Mutations in a minibinder designed against a bacterial NADPH-dependent 7-cyano-7-deazaguanine reductase

The surface covered by the binder, on a bacterial NADPH-dependent 7-cyano-7-deazaguanine reductase, combined helices, strands and loops, with exposed hydrophobic side chains flanked by charged ones. All structures and binding effects described here were computed rather than measured, and they may be mistaken.

Target sequence: MSEEREKEGLKHLGNNTKYSMDYAPEVLETFVNKHPQNDYWVQFNCPEFTSFCPITGQPDFAEIRIAYLPNEKMVESKSLKLYLFSFRNHGDFHEDCINIIMKDLISLMNPKYIEVIGYFTPRGGISIYPFANYGMPNTKYEKMAEQRFIQHSIAK

Starting binder sequence: GLSRREYVIIFRAAFFRDLEKYFRKYLRDNGLDPNDPASQEIWREWLEFYDRPWADFDDFDFLV

Co-folded model of the target and the binder:
Amino acid sequence: MSEEREKEGLKHLGNNTKYSMDYAPEVLETFVNKHPQNDYWVQFNCPEFTSFCPITGQPDFAEIRIAYLPNEKMVESKSLKLYLFSFRNHGDFHEDCINIIMKDLISLMNPKYIEVIGYFTPRGGISIYPFANYGMPNTKYEKMAEQRFIQHSIAK
Amino acid sequence: GLSRREYVIIFRAAFFRDLEKYFRKYLRDNGLDPNDPASQEIWREWLEFYDRPWADFDDFDFLV
């Protein structure tokens, strides 16, 4: 069964595909938050984010962490995993990846608050840990986002 | 648009095609013969290691 599916996928790739199946926010799926009146945290730890270095071709892993306060909609976890795999060719711009992920999840879910951080493996001996957050404008959640920046410390 | 299953199949195949390109570069950079059984063993180890993130999309999740 798995071999037949792989054979069919390779057939499609060999026949007509240009490997243009990059960045695919359309794979994201949602379900309804049954408790929109409650503020509660949902956190995803995604340790298997992968991108290929455009210079060496080497696959690099990163851990992406996403924490949000849900509003009406919540993201389905397997669709999120597949969506993260669609960043295969964003290896040049780790900071950009984090901002794109946050923007797409805001558009998808309209969360009260969201934050995203990436722990990318070193390139040239430098680790890059970009962080982005967002709280709904003109609400207490916007103040939460501002306070998060005030509390930031390079010590840890 | 494509279904989740079609995206999984296509993305998984594309990932391993790109991985194979890198593996061939790895062999060249290290002076290794791709036809040597030792090189084939290394590729088998890479396949096993890099397939782990895809395991959640095994057939049990797609049966209906």
């Amino acid at each position: 069964m798995s071999e037949e599916r792989e054979k069919e996928g390779l057939k499609h790739l060999g026949n007509n595909t240009k490997y243009s199946m990059d960045y695919a926010p359309e794979v994201l799926e949602t379900f309804v938050n049954k408790h929109p009146q409650n503020d509660y945290w949902v956190q995803f730890n995604c340790p298997e984010f992968t991108s290929f270095c455009p210079i060496t071709g080497q696959p690099d892993f990163a851990e992406i962490r996403i924490a949000y306060l849900p509003n009406e909609k919540m993201v389905e976890s397997k669709s999120l995993k597949l969506y993260l795999f669609s960043f295969r060719n964003h290896g040049d711009f780790h900071e950009d990846c984090i901002n794109i992920i946050m923007k797409d999840l805001i558009s998808l879910m309209n969360p009260k608050y969201i934050e995203v951080i990436g722990y990318f493996t070193p390139r040239g001996g430098i680790s890059i840990y970009p962080f982005a957050n967002y709280g709904m404008p003109n609400t207490k959640y916007e103040k939460m986002a501002e306070q998060r920046f005030i509390q930031h410390s390079i010590a840890k | 648009g494509l279904s989740r299953r079609e995206y999984v199949i296509i993305f998984r195949a594309a990932f391993f095609r790109d991985l194979e390109k890198y593996f061939r570069k790895y062999l060249r950079d290290n002076g290794l013969d791709p036809n040597d059984p030792a090189s084939q063993e290394i590729w088998r180890e890479w396949l096993e290691f890099y397939d782990r993130p895809w395991a959640d999309f095994d057939d049990f999740d797609f049966l209906v």

The 64-residue binder initially met the target through two helices. The first ran from the target's Glu26 and Val27, past Leu82, to Phe52 and Pro59. The second lay against the target's Phe61, Lys81 and Phe85. Each mutant was built on and compared with the best design so far, called the working design. All mutations were in the binder.

Introducing P53M lowered the predicted affinity for the target. Pro53, in the binder's second helix, had rested against the target's Glu48 and Phe85 and made a backbone hydrogen bond to Lys81. Methionine replaced a rigid ring with a long, flexible side chain, but the mutant could not be placed reliably on the target, so its contacts were unknown. The starting design was retained.

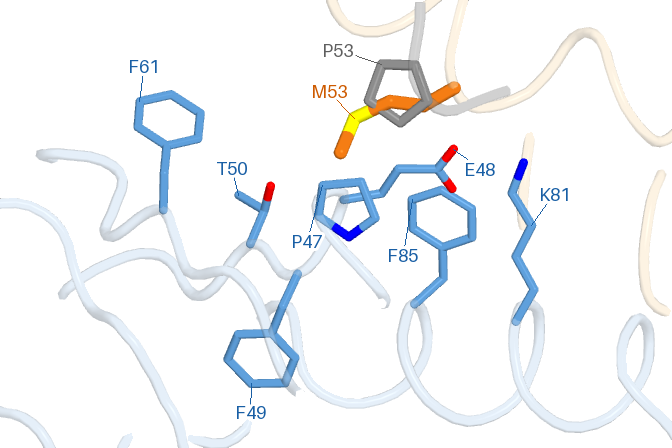
P53M near target Glu48, Phe61, Lys81 and Phe85, with the old side chain in gray, the new one in orange and target residues in blue. In every panel, a dashed line is a polar contact in that particular model; the text follows the consensus of the predictions, so the two can differ.

After Y22N+P53M+F62Y, the binder showed a predicted gain in affinity. In the first helix, Tyr22 had lain across the target's Gly57, Gln58 and Pro59, whereas the smaller Asn22 met Phe52 and Gly57. The binder's Met53 preserved the proline's contacts and also reached target Phe61. In the terminal loop, Tyr62 touched target Lys78, where Phe62 had lacked a steady partner. Because P53M alone had been unfavorable, the gain presumably depended on one or both accompanying mutations, though their shares could not be separated. This mutant became the working design.

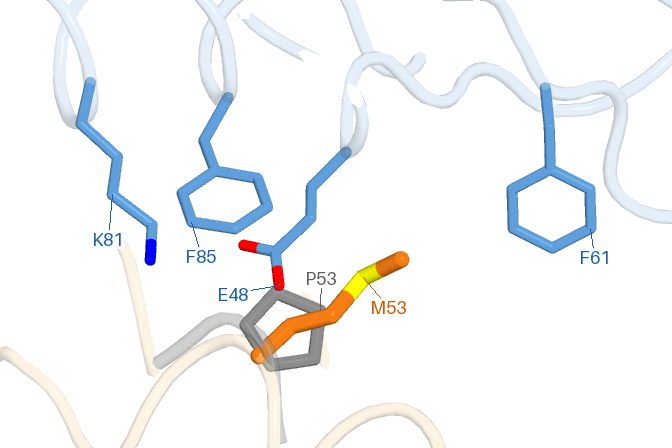
P53M with target Glu48, Phe61, Lys81 and Phe85.

With R4L, the binder was predicted to bind the target more readily. Arg4, at the start of the first helix, had formed salt bridges with the target's Glu29 and Glu76. Leu4 instead packed against the target's Lys78 and Ser79, and the binder's Phe60 took over from Tyr62 as a partner of Lys78. Exposed salt bridges often contribute little because water competes for both charges, so nonpolar packing against the lysine's hydrocarbon stem may have been worth more. R4L was carried forward.

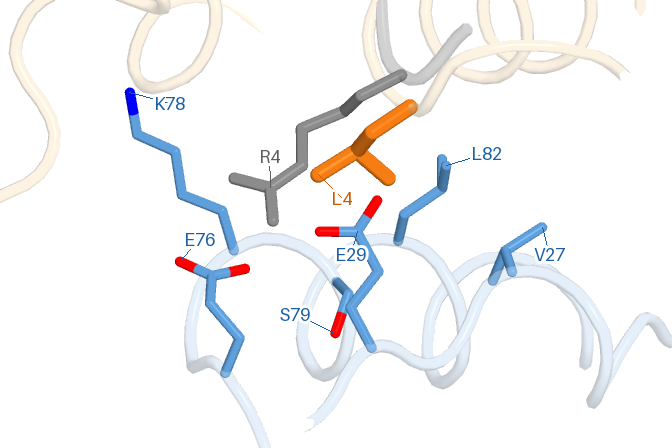
R4L among target Glu29, Glu76, Lys78 and Ser79.

For I9A+I10F+D51N, predicted binding deteriorated. In the first helix, Ile10 had touched the target's Met21, and Phe10 extended this contact to Tyr19. Neither position 9 in that helix nor position 51 in the second had a steady target partner before or after mutation. The contacts therefore did not explain the loss, and the mutations were discarded together.

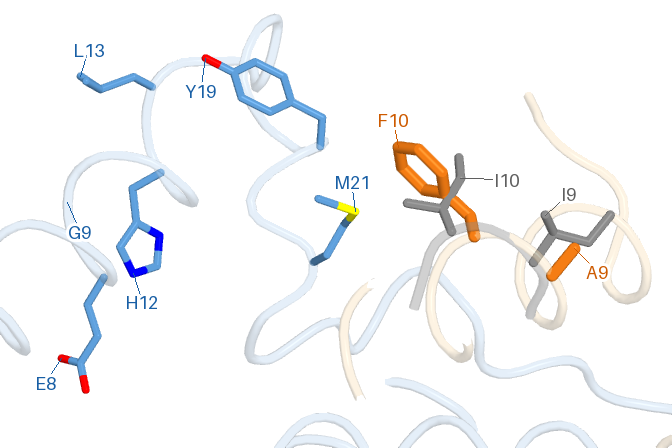
I9A and I10F near target His12, Leu13, Tyr19 and Met21.

In the modelled complex, the W54F mutant bound less favorably than the working design. Trp54, in the binder's second helix, had spanned the target's Leu82 and Phe85, while the smaller phenylalanine reached only Phe85. A close approach between binder Arg17 and target Arg88, both positively charged, disappeared without offsetting the loss. The larger indole ring seemed better suited to covering this hydrophobic patch, and it was retained.

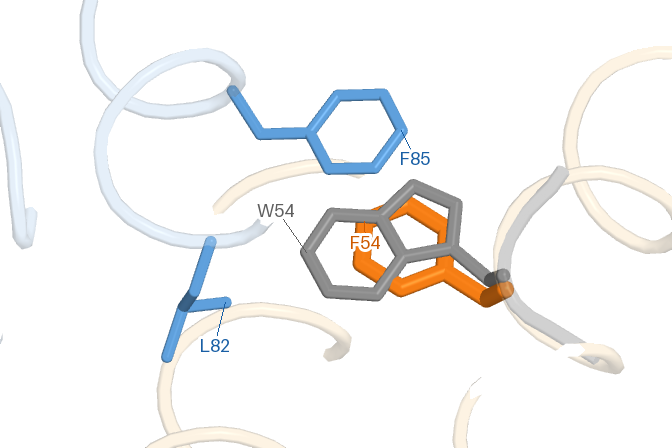
W54F against target Leu82 and Phe85.

The binder bearing R12Y was predicted to underperform the working design by a wide margin. Arg12, in the first helix, had made no steady contact with the target, yet the tyrosine mutant yielded no trustworthy binding arrangement. An effect on the binder's own structure was possible, but the contacts offered no explanation. Arginine was kept.

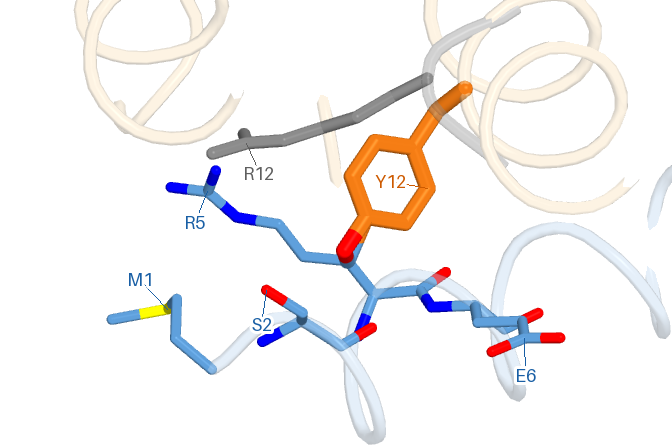
R12Y near target Met1, Ser2, Arg5 and Glu6.

Introducing L19M left the predicted affinity about the same. Leucine and methionine at this first-helix position both packed against the target's Phe52, and in the mutant the binder's Tyr50 touched that ring too. The site apparently accepted either of these similarly sized hydrophobic side chains. The working design kept Leu19.

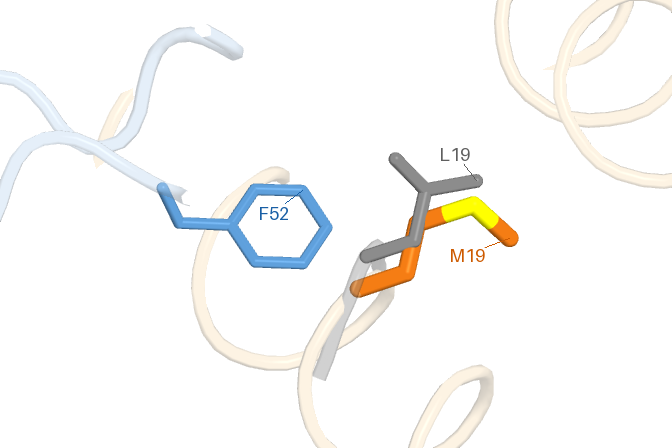
L19M beside target Phe52.

After Y7F+I9V+D18Y, all in the first helix, the binder showed a large predicted loss in affinity. Tyr7 had rested on the target's Val27, and Ile9 had had no steady partner. The binder's Asp18 had packed against and formed a salt bridge with target Arg88, while hydrogen bonding to Asn89. Tyrosine could not supply that negative charge, which was a plausible cause of the loss. However, the mutant's placement was too uncertain to interpret and no mutation was tested singly. None was adopted.

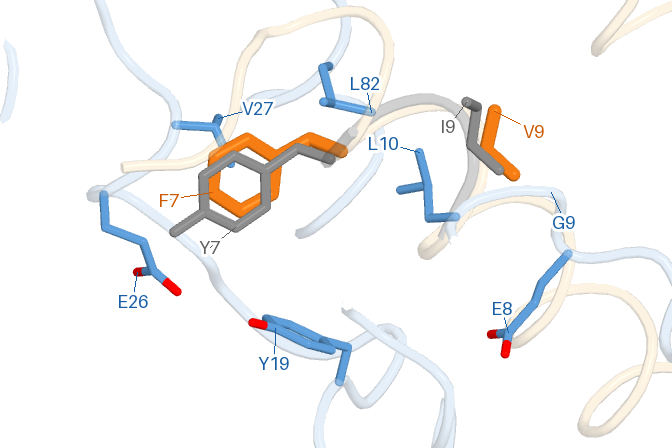
Y7F and I9V near target Glu8, Gly9, Glu26 and Val27.

With R5L+I9V+D51G, the binder was predicted to bind less readily. Positions 5 and 9 in the first helix and 51 in the second made no steady target contacts in either form. Elsewhere, binder Phe15 gained a contact with target Phe85, and binder Phe60 with target Lys81. These changes did not account for the decline, although glycine and valine tend to destabilize helices and may have done so here. The working design was unchanged.

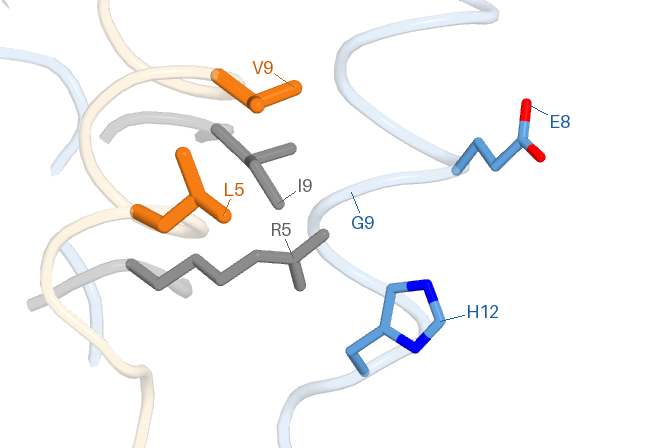
R5L and I9V with target Glu8, Gly9 and His12.

For K25I, predicted binding improved. Lys25, toward the end of the first helix, had packed against the target's Ile55 and Thr56 and hydrogen bonded to the Ile55 backbone. Ile25 sat on Thr56 and Gly57 instead. Target Thr56 also gained a backbone-to-backbone hydrogen bond with binder Tyr26 and a contact with binder Asp29, while binder Tyr50 shifted from target Pro59 to Phe52. The compact, nonpolar side chain may have let the helix settle closer to this target loop. K25I entered the working design.

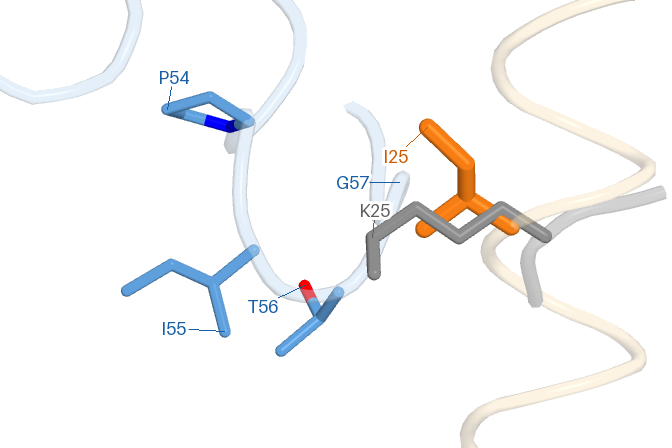
K25I beside target Pro54, Ile55, Thr56 and Gly57.

The V8A mutant bound less favorably than the working design in the computed complex. Val8, in the first helix, had packed against the target's Leu82, which alanine only grazed. Farther away, the backbone hydrogen bond from binder Tyr26 to target Thr56 was lost, and binder Tyr50 moved from target Phe52 back to Pro59. A lone methyl group was probably too small to fill the space over Leu82, and valine was retained.

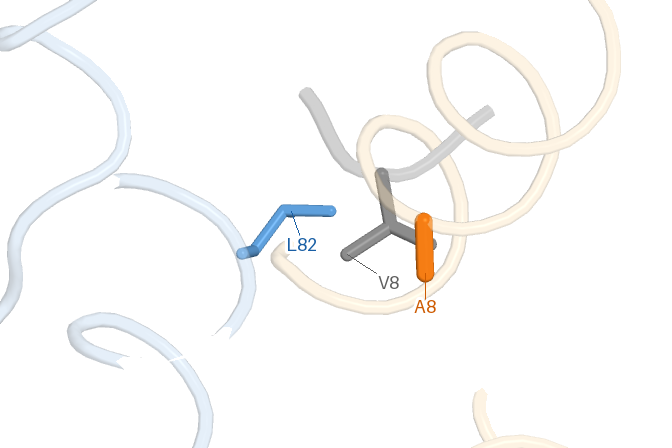
V8A facing target Leu82.

The binder bearing Y50S fell far short of the working design in predicted binding. Tyr50, in the second helix, had hydrogen bonded to the target's Thr50 and packed against Thr50, Phe52 and Phe61. Serine made only glancing contact with Pro59. The first helix gained some contacts, but its Ile25 lost touch with target Thr56 and Gly57. Serine offered a hydroxyl without the ring or the reach, suggesting that these strands needed a large aromatic partner. Tyr50 stayed.

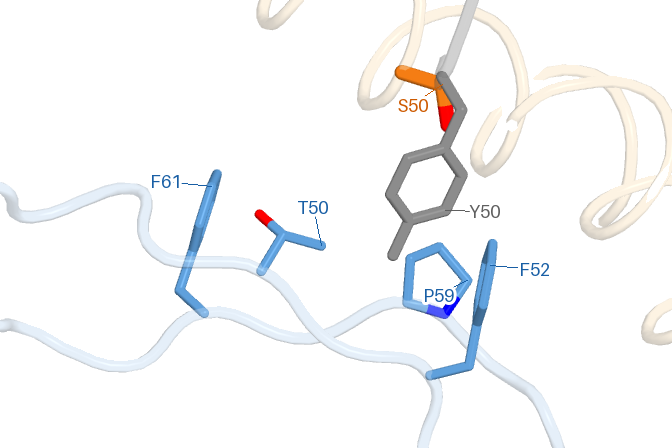
Y50S over target Thr50, Phe52, Pro59 and Phe61.

Introducing L19A+L47P sharply lowered the predicted affinity. Leu19, in the first helix, had packed against the target's Phe52, and Leu47, in the second, had just brushed its Ser2. No dependable complex emerged for the mutant. Alanine would be expected to leave a gap at Phe52, and proline to disrupt the second helix, so either could have been responsible. Both leucines were kept.

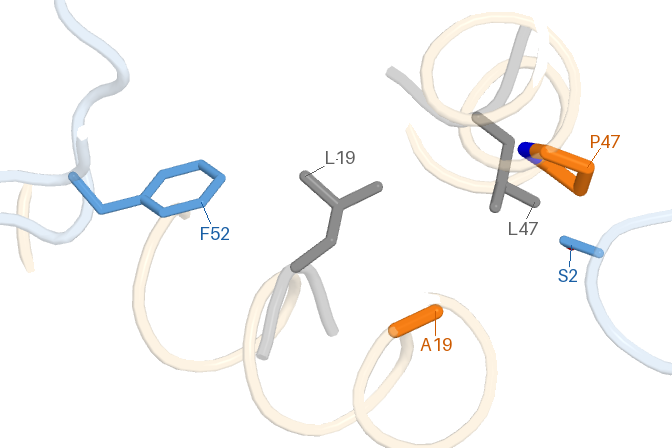
L19A and L47P, with the mutant laid onto the earlier design's pose, near target Ser2 and Phe52.

After Y7W+F11I, the binder showed a predicted gain in affinity. At the first-helix position 7, tryptophan covered the target's Glu26 as well as Val27, which the tyrosine had touched. One turn along, Phe11 had contacted the target's Met21, Ala24, Val27, Leu82 and Ser86, whereas Ile11 kept only Leu82. The gain thus came despite narrower contact at position 11. Enlarging one side chain while shrinking its neighbor may have improved the fit, but neither change was isolated. Both were carried forward.

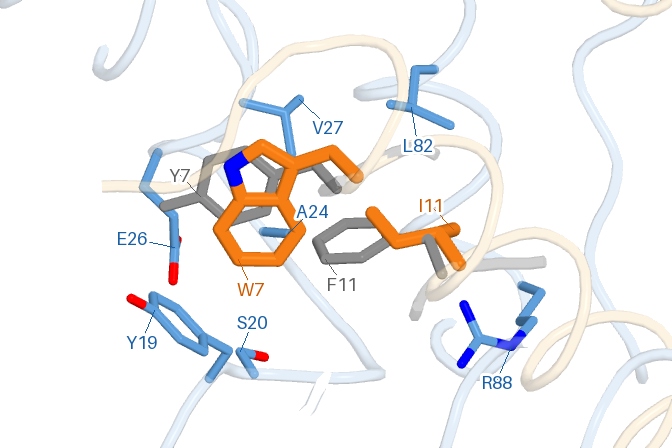
Y7W and F11I near target Ala24, Glu26, Val27 and Leu82.

With F16L+E20R, both in the first helix, the binder was predicted to bind less readily. Phe16 had lain against the target's Arg5, while leucine only skimmed Ser2 and Glu6. Glu20 had hydrogen bonded to target Ser2, and Arg20 formed a salt bridge with Glu6 instead. Binder Tyr50 also lost its hydrogen bond and packing with target Thr50, and binder Leu4 left target Lys78. The new salt bridge apparently did not compensate for these losses, and the pair was not adopted.

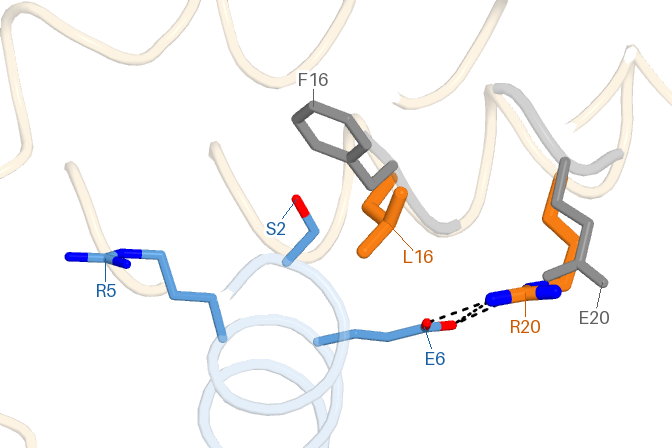
F16L and E20R beside target Ser2, Arg5 and Glu6.

For L63Y, predicted binding remained essentially unchanged. Neither side chain at this position in the terminal loop held a steady target contact, consistent with a site outside the interface. New contacts from binder Glu6 to target His12 and from binder Ile11 to target Met21 brought no clear benefit. Leu63 was retained.

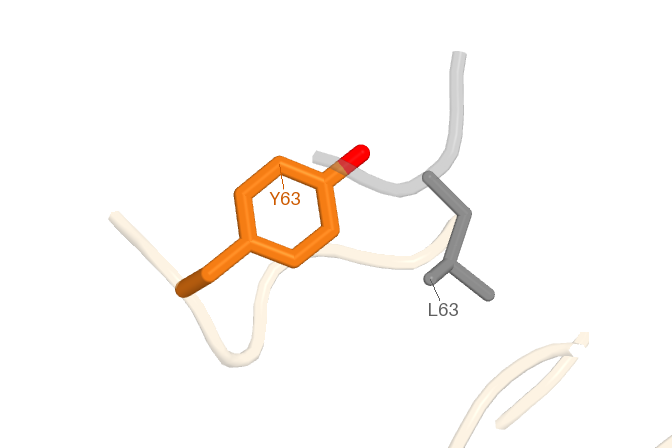
L63Y, with the old binder laid onto the new pose and no target residue close enough to be drawn.

The best design overall carried R4L+Y7W+F11I+Y22N+K25I+P53M+F62Y. It was predicted to bind far better than the starting design, and its interface was modelled with confidence.

Final binder sequence: GLSLREWVIIIRAAFFRDLEKNFRIYLRDNGLDPNDPASQEIWREWLEFYDRMWADFDDFDYLV

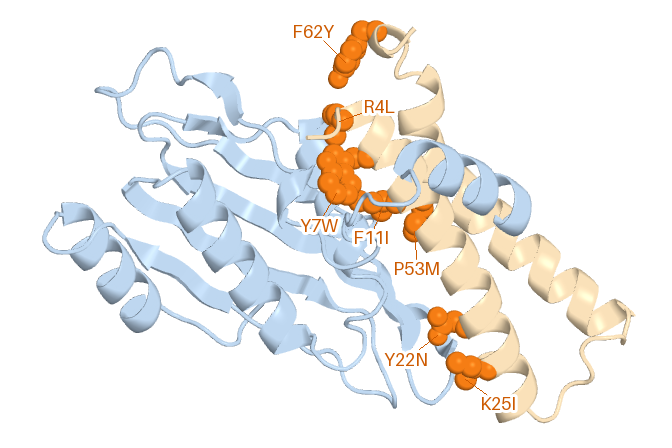
The whole final complex, with the target in pale blue, the binder in pale orange and side chains that differ from the start as orange spheres.

Overall, the predictions favored hydrophobic coverage of two target patches. Over the helix bearing Leu82 and Phe85, they preferred the binder's Val8 to alanine and Trp54 to phenylalanine, with Phe57 packing alongside. Over the strands bearing Thr50, Phe52 and Phe61, they strongly preferred the binder's Tyr50 to serine and accepted leucine or methionine at position 19. At the edges, nonpolar Leu4 near target Lys78 and Ile25 near target Thr56 were favored over the original charged residues. The binder's Trp7 with Ile11, and Asn22 with Met53 and Tyr62, were supported only as sets.

The final model also paired the binder's acidic Asp18 and Asp56 with target Arg88 and Lys81, and laid its Phe16 against target Arg5, although none of these was tested alone. The predictions argued against shrinking the side chains at binder positions 8, 50 and 54, and against replacing Arg12 with tyrosine. Less directly, they discouraged placing proline or glycine within the second helix and assuming that a position without target contacts was free to change.